Side-chain substitutions in a minibinder against a bacterial dehydratase

The surface covered by the binder on bacterial 3-hydroxyacyl-[acyl-carrier-protein] dehydratase comprised an exposed strand edge, the start of a neighbouring helix and the surrounding loops. All structures and binding outcomes described here came from computation rather than experiment.

Target sequence: MTLVSENIFEVKDLQQQGGQITATLRLVEDNPILNGHFPGQSVVPGACMLDLVKTVIGDALSINIQLKTAGNIKFMQMVTPADADELNLKITHKPIEAGFISLNATILKAETACFKLQAVFAIL

Starting 86-residue minibinder: MSYEELEKLAKKSLGKLREGKVKRIRVRMSEENFREFFNIMLRLLSGFDIYSLSFDEDERTLDIFMGDEDEDEEGEPDKDETIEVN

Predicted complex (target, then binder):
């Protein structure tokens, strides 16, 4: 089963202005996968962070999107339940031609990036 | 290729990266398989892995690097691997 943003992240304080989106993220620590592990350290899969960005931008613009190219999808630090209230999302986006959006996204753990994306998405 | 065949290829590729046998893997596939392979790779990469990916649908290529920063692409060709699937 693939983890998705609505199952692991709560998006709070979403702001949109002029091609920028910011939000605070809270990790939902009672997610069944995280609660079902034996004693040990749980970490958020990197795919959940990519999916979160797709979900946030798609919902904010009321569009369905599909990854077309990515120059960089970086998973730079582990995200654990200990980080649950320290996560922030920044997205900068712009249209580049009919049916495509360029975007840069960063998820920050405090002030240090844990995920970065430079990508072009097709609007479906 | 079936889902099982794509998953076996993804597991083998990630094994080489995690073991340090290669530092970079480039995969090129048919249009039919490329997106599913990308999704399989993302599911198999764990939250403990530090890595970067590049993705190009038009060229049907995916690059995977393990580690914190990309290295100069000219630096160590013996540690790069290209996999082509028709």

The binder's second strand and following loop ran along that edge, with Y51, L53, F55 and E57 forming backbone hydrogen bonds to target F75, I73, A70 and K68, respectively. From the binder's second helix, F38 rested against target L50, L67 and I73, and L42 against target A47. Each trial modified the best design so far, termed the reference, and its substitutions were carried forward only if predicted binding improved.

In trial 1, the R43Y+Y51E+F55R+D70E mutant was predicted to be a large step backward. It could not be placed reliably on the target. Binder F55 had lain against target L67, K68 and T69, and a charged arginine may have suited that partly nonpolar site poorly, although its effect was not isolated.

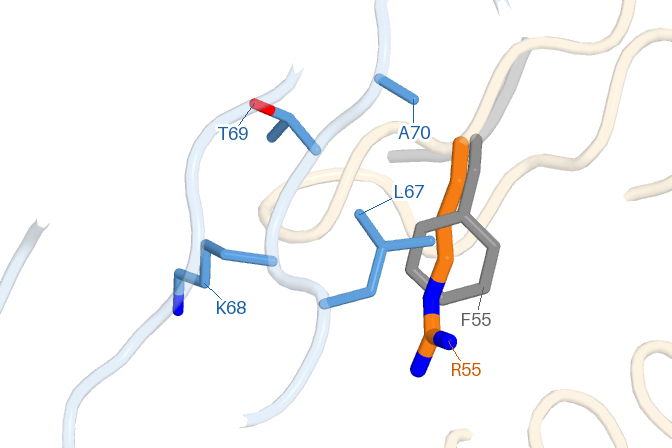
F55R overlaid on the earlier pose near target L67, K68, T69 and A70, with the old side chain gray, the new one orange and target residues blue. Each close-up shows one of several predicted models, with close polar atoms joined by dashes; the text counts only contacts that most of the models share.

In trial 2, the binder with R43K+L53A+F55R+D58S was predicted to underperform the reference severely. Again no dependable pose emerged. The substitutions removed side chains that had covered target I73 and L67 and formed a salt bridge with target K68, so several losses plausibly combined.

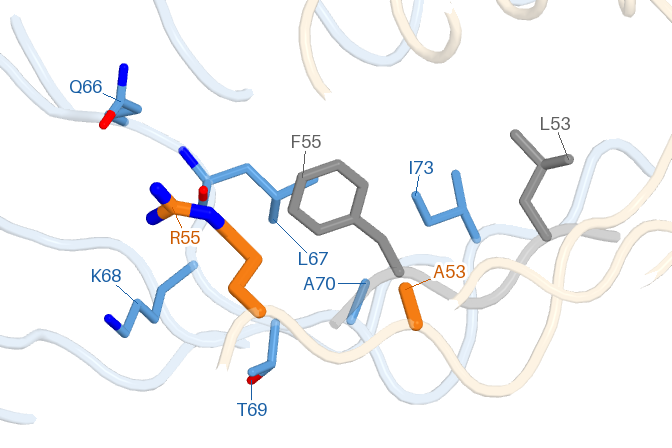
F55R and L53A overlaid on the earlier pose, near target L67, K68, T69 and I73.

Trial 3 tested L53S+D56P+E57G+D68V on the target: a large predicted impairment. The binding arrangement was left uncertain. Serine offers little nonpolar surface to target I73, while consecutive proline and glycine residues may have disturbed the end of the binder strand.

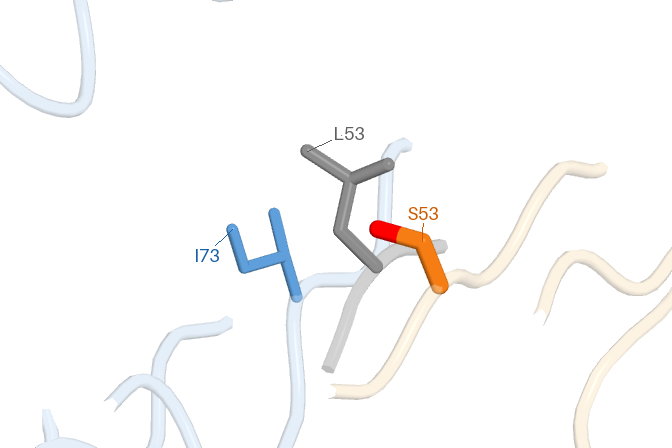
L53S beside target I73.

The Y51A+L53F+D56L+E57M mutant of trial 4 looked like a step backward in the predictions. Strand pairing survived, binder F53 reached target F75 as well as I73, and binder L56 met target T69. Methionine, however, could not keep the salt bridge from binder E57 to target K68, one possible cost that the added packing failed to offset.

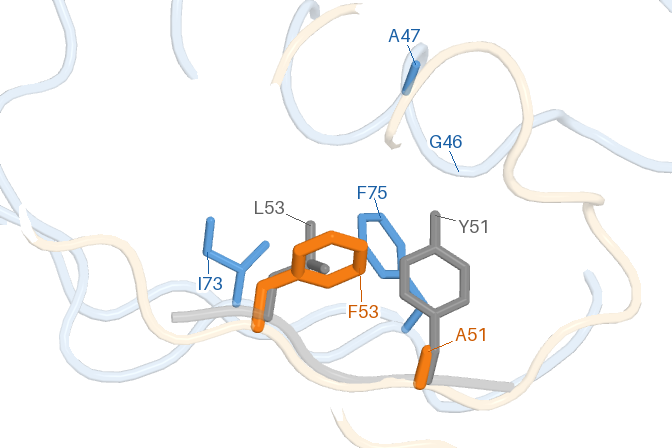
L53F and Y51A with target G46, A47, I73 and F75.

The binder with R43Q+Y51P+L53K+D56N, in trial 5, fell far below the reference in computed binding. No credible complex was obtained. Proline lacks the amide hydrogen used in strand pairing, and lysine would bring a charge beside target I73, so either could have been disruptive.

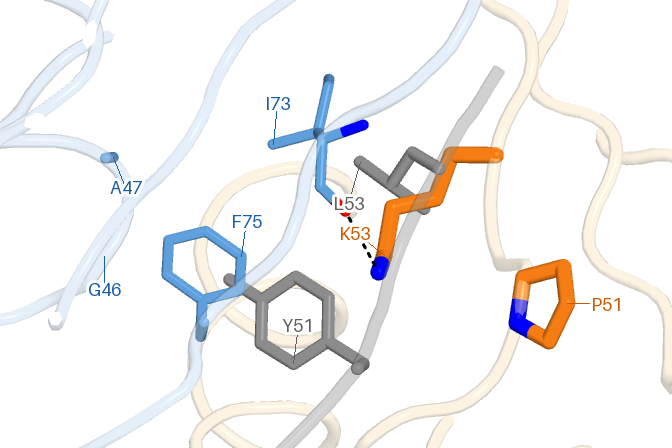
L53K and Y51P near target G46, A47, I73 and F75.

For N39I+Y51L, in trial 6, the prediction was an impairment. Binder position 39 made no lasting contact as either residue, and L51 kept the backbone bond to target F75. The distant salt bridge between binder E57 and target K68 disappeared, but the local contacts did not explain the result.

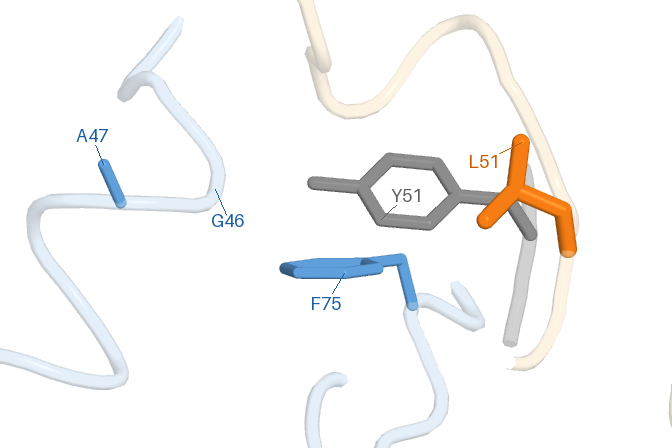
Y51L with target G46, A47 and F75.

In trial 7, the L42M+F55P+E57K+D68E mutant was modelled as a major setback. The binder shifted, with M42 meeting target G46, I73 and F75 instead of A47, and binder E68 meeting target M76. Binder P55 and K57 lost the backbone bonds to target A70 and K68, and the charge reversal removed a salt bridge to the latter. This end of the paired strand had apparently come undone.

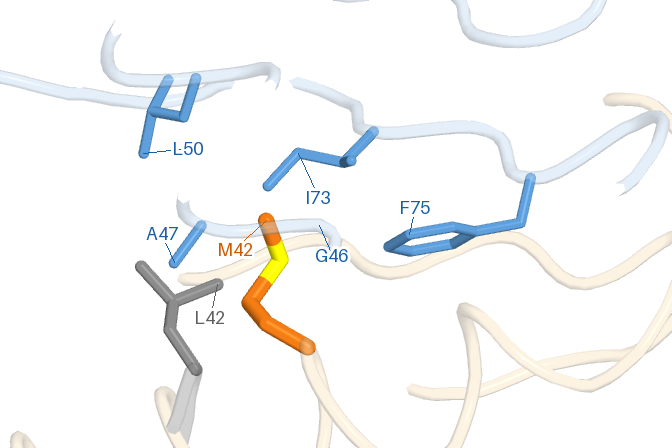
L42M among target G46, A47, L50, I73 and F75.

In trial 8, the binder with F55I+E69M was expected to bind less well than the reference. Binder I55 retained the backbone bond to target A70 and packed against it in place of target K68. Binder M69 gave up the salt bridge to target K74, and binder R35 its hydrogen bond to target L67. These losses may have outweighed new contacts with target H37 and G71.

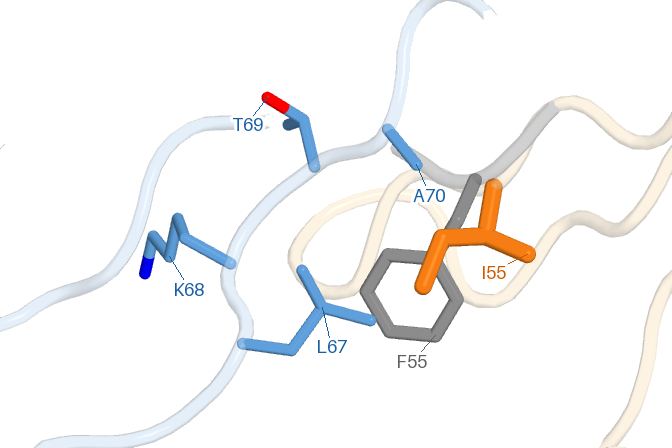
F55I alongside target L67, K68, T69 and A70.

Trial 9 introduced F38M+E69Q, with a large computed impairment. Binder M38 no longer engaged target L50, L67 or I73, and the salt bridges from binder positions 69 and 57 were lost. The aromatic ring probably filled that hydrophobic patch better than flexible methionine, though the substitutions were not tested separately.

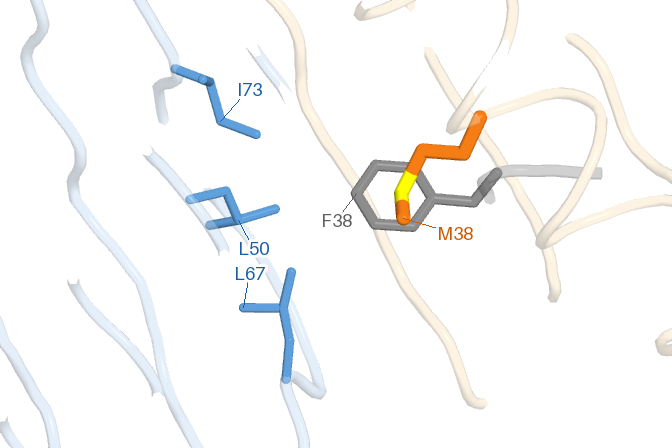
F38M with target L50, L67 and I73.

The L53I+S54F mutant of trial 10 was a predicted step backward. Binder I53 preserved the pairing with target I73 and added contact with target F75, while binder F54 settled against target G71. As in trial 4, extra packing coincided with loss of the salt bridge from binder position 57 to target K68.

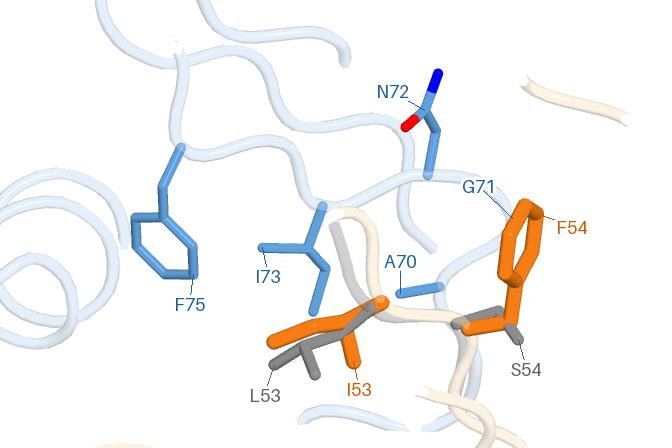
L53I and S54F along target A70, G71, N72, I73 and F75.

The binder with L53R+F55I, in trial 11, was predicted to trail the reference by a wide margin. Its position on the target was unresolved. Because F55I had allowed a defined complex in trial 8, the likelier cause was the charged arginine facing nonpolar target I73.

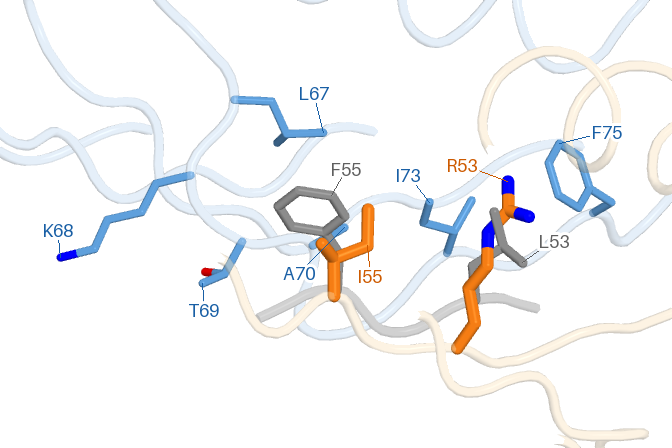
F55I and L53R near target L67, T69, A70, I73 and F75.

Trial 12 set L42E+Y51R against the target: a severe predicted impairment. No trustworthy pose was found. Binder L42 had covered target A47, and burying a carboxylate there would probably be costly, although the arginine may also have contributed.

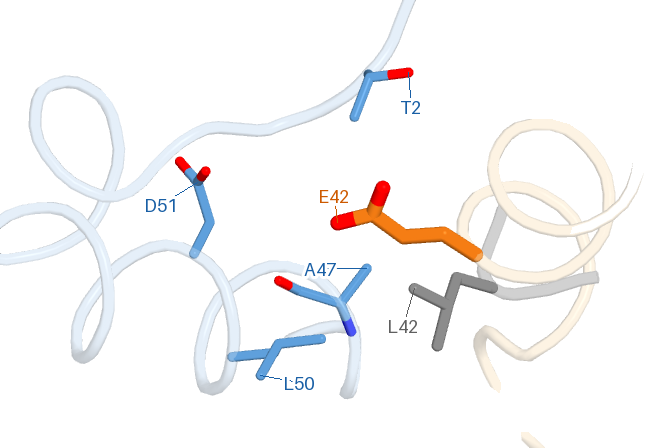
L42E overlaid on the earlier pose, near target T2, A47, L50 and D51.

In trial 13, the R43L+G47F+L53V+D56L mutant lost ground in predicted binding. Binder L43 reached target P45, binder F47 met target F38, Q41 and V43, and binder L56 met target T69. Binder V53 still held target I73, but binder F48 left target M78. With contacts mostly gained, the decline had no clear explanation.

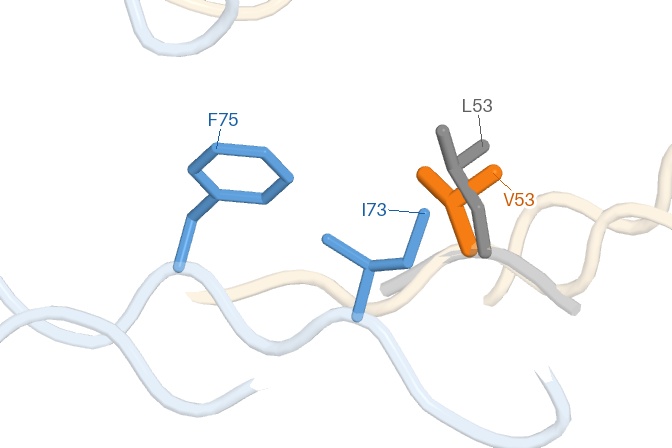
L53V beside target I73 and F75.

In trial 14, the binder with D49E+I50G+F55I+D56N was predicted to outbind the reference, and replaced it. Whereas binder D49 had only grazed target F75, the longer E49 lay against target M76 and Q77 and hydrogen-bonded to the backbone of M78. Binder G50 exchanged packing on target M76 for a backbone bond to target F75, perhaps through glycine's conformational freedom. Binder I55 covered target L67, T69 and A70, binder N56 touched target T69, and binder S52 bonded to target N72, although binder R35 lost its contacts. The extended hydrogen bonding plausibly helped, but no single substitution could be credited.

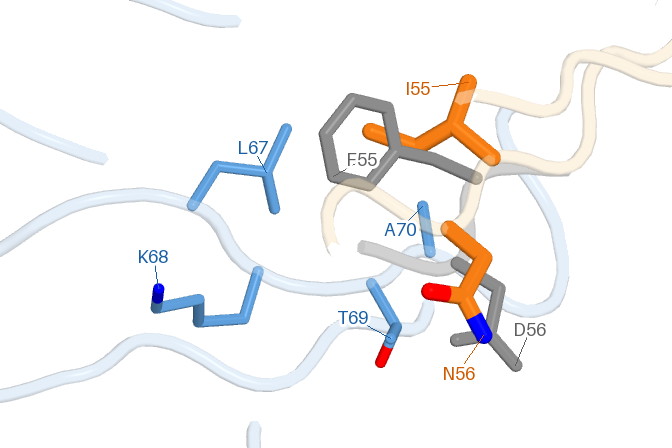
F55I and D56N with target L67, K68, T69 and A70.

Applied to this new reference in trial 15, L45F+S46M produced a large modelled impairment. Binder F45 still contacted target F75, and binder M46 extended from target P45 to F38, while the bond between binder S52 and target N72 vanished. Bulkier helix residues may have crowded the interface, though the contacts alone did not establish this.

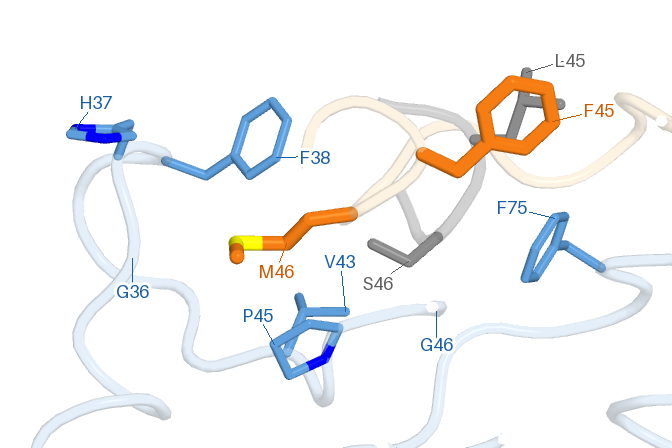
S46M and L45F near target F38, P45, G46 and F75.

The R43N+G67V mutant of trial 16 was a predicted improvement and became the reference. Binder N43 kept the arginine's contact with target H37 and added hydrogen bonds to the backbone of target G46 and A47. A short amide seemed well suited to this helix start, where backbone groups lack partners within the helix. Binder V67 also packed against target K74, which glycine had scarcely reached, so either substitution could have supplied the gain.

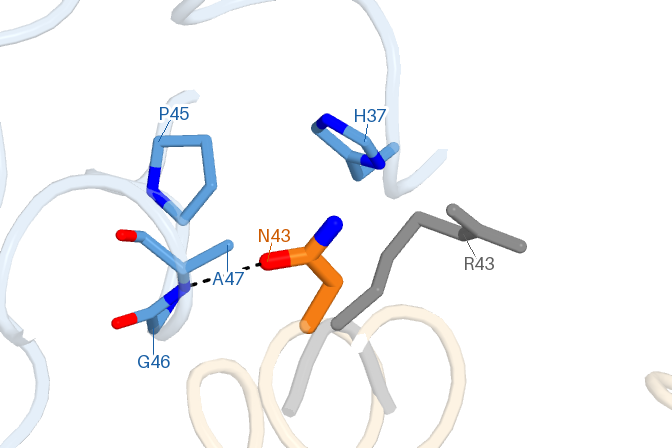
R43N with target H37, P45, G46 and A47.

In trial 17, the binder with N43T+S46I+G47F+I55T was computed to be far weaker than the reference. Binder T43, I46 and F47 all touched target F38, but the hydrogen bonds from positions 43 and 46 to the target helix were gone. Binder T55 bonded to target A70 yet surrendered the packing on target L67, T69 and A70. Polar and nonpolar contacts had apparently each been replaced by the less suitable kind.

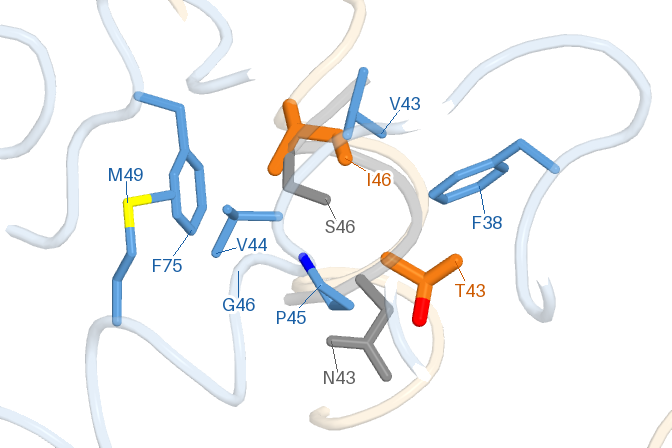
S46I and N43T among target F38, V43, P45, G46 and F75.

Trial 18 examined N43F+Y51F+L53M+V67A: a predicted impairment. Binder F51, M53 and A67 preserved their predecessors' contacts. Binder F43 still touched target H37 but could not reproduce the amide's bonds to target G46 and A47, and binder S46 also lost its bond to target G46, again suggesting that this polar site mattered.

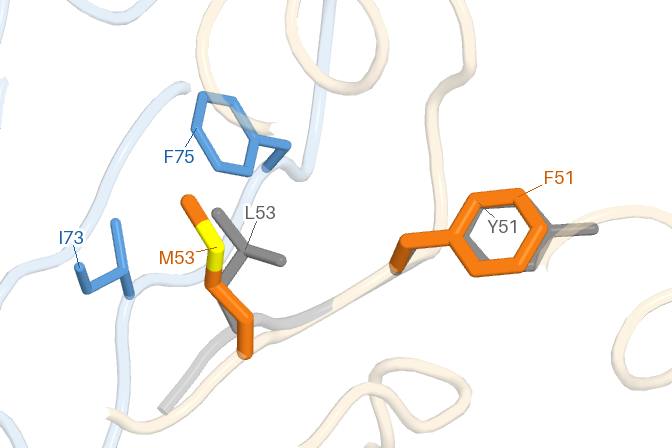
L53M and Y51F beside target I73 and F75.

The best design overall was that of trial 16, which carried R43N+D49E+I50G+F55I+D56N+G67V. Its interface was modelled with confidence, and it was predicted to bind far better than the starting design.

Final sequence: MSYEELEKLAKKSLGKLREGKVKRIRVRMSEENFREFFNIMLNLLSGFEGYSLSINEDERTLDIFMVDEDEDEEGEPDKDETIEVN

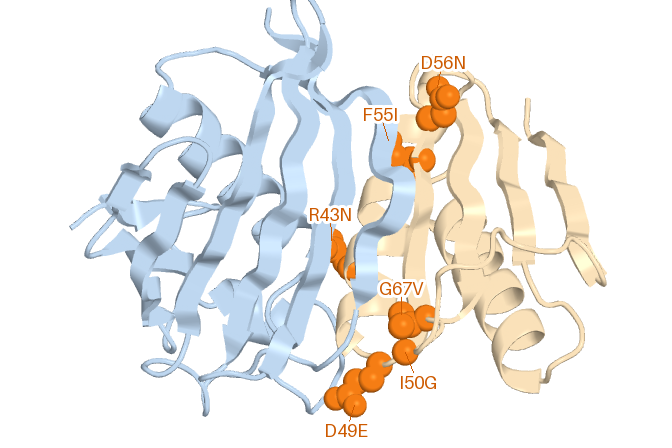
The whole final complex, with the target pale blue, the binder pale orange and side chains that differ from the start as orange spheres.

Taken together, the predictions favoured a binder paired with the target's strand edge from K68 to F75, through the backbone of binder positions 50, 51, 53, 55 and 57. Beside this pairing they favoured nonpolar side chains, namely binder F38, L42, L53 and I55, over target A47, L50, L67, I73 and F75. Small polar residues, binder N43 and S46, were preferred at the start of the target helix. At the margins, the favoured design placed binder E49 by the backbone of target M78, acidic residues near target K68, and binder V67 against target K74.

The predictions disfavoured variants with proline in the paired strand, charge at binder positions 42, 51, 53 or 55, or added bulk at positions 45 to 47, and no variant replacing Y51 or L53 improved. Since substitutions always came in groups, these preferences remained inferences, but added packing was predicted to pay off only when accompanied by new hydrogen bonds to the target backbone.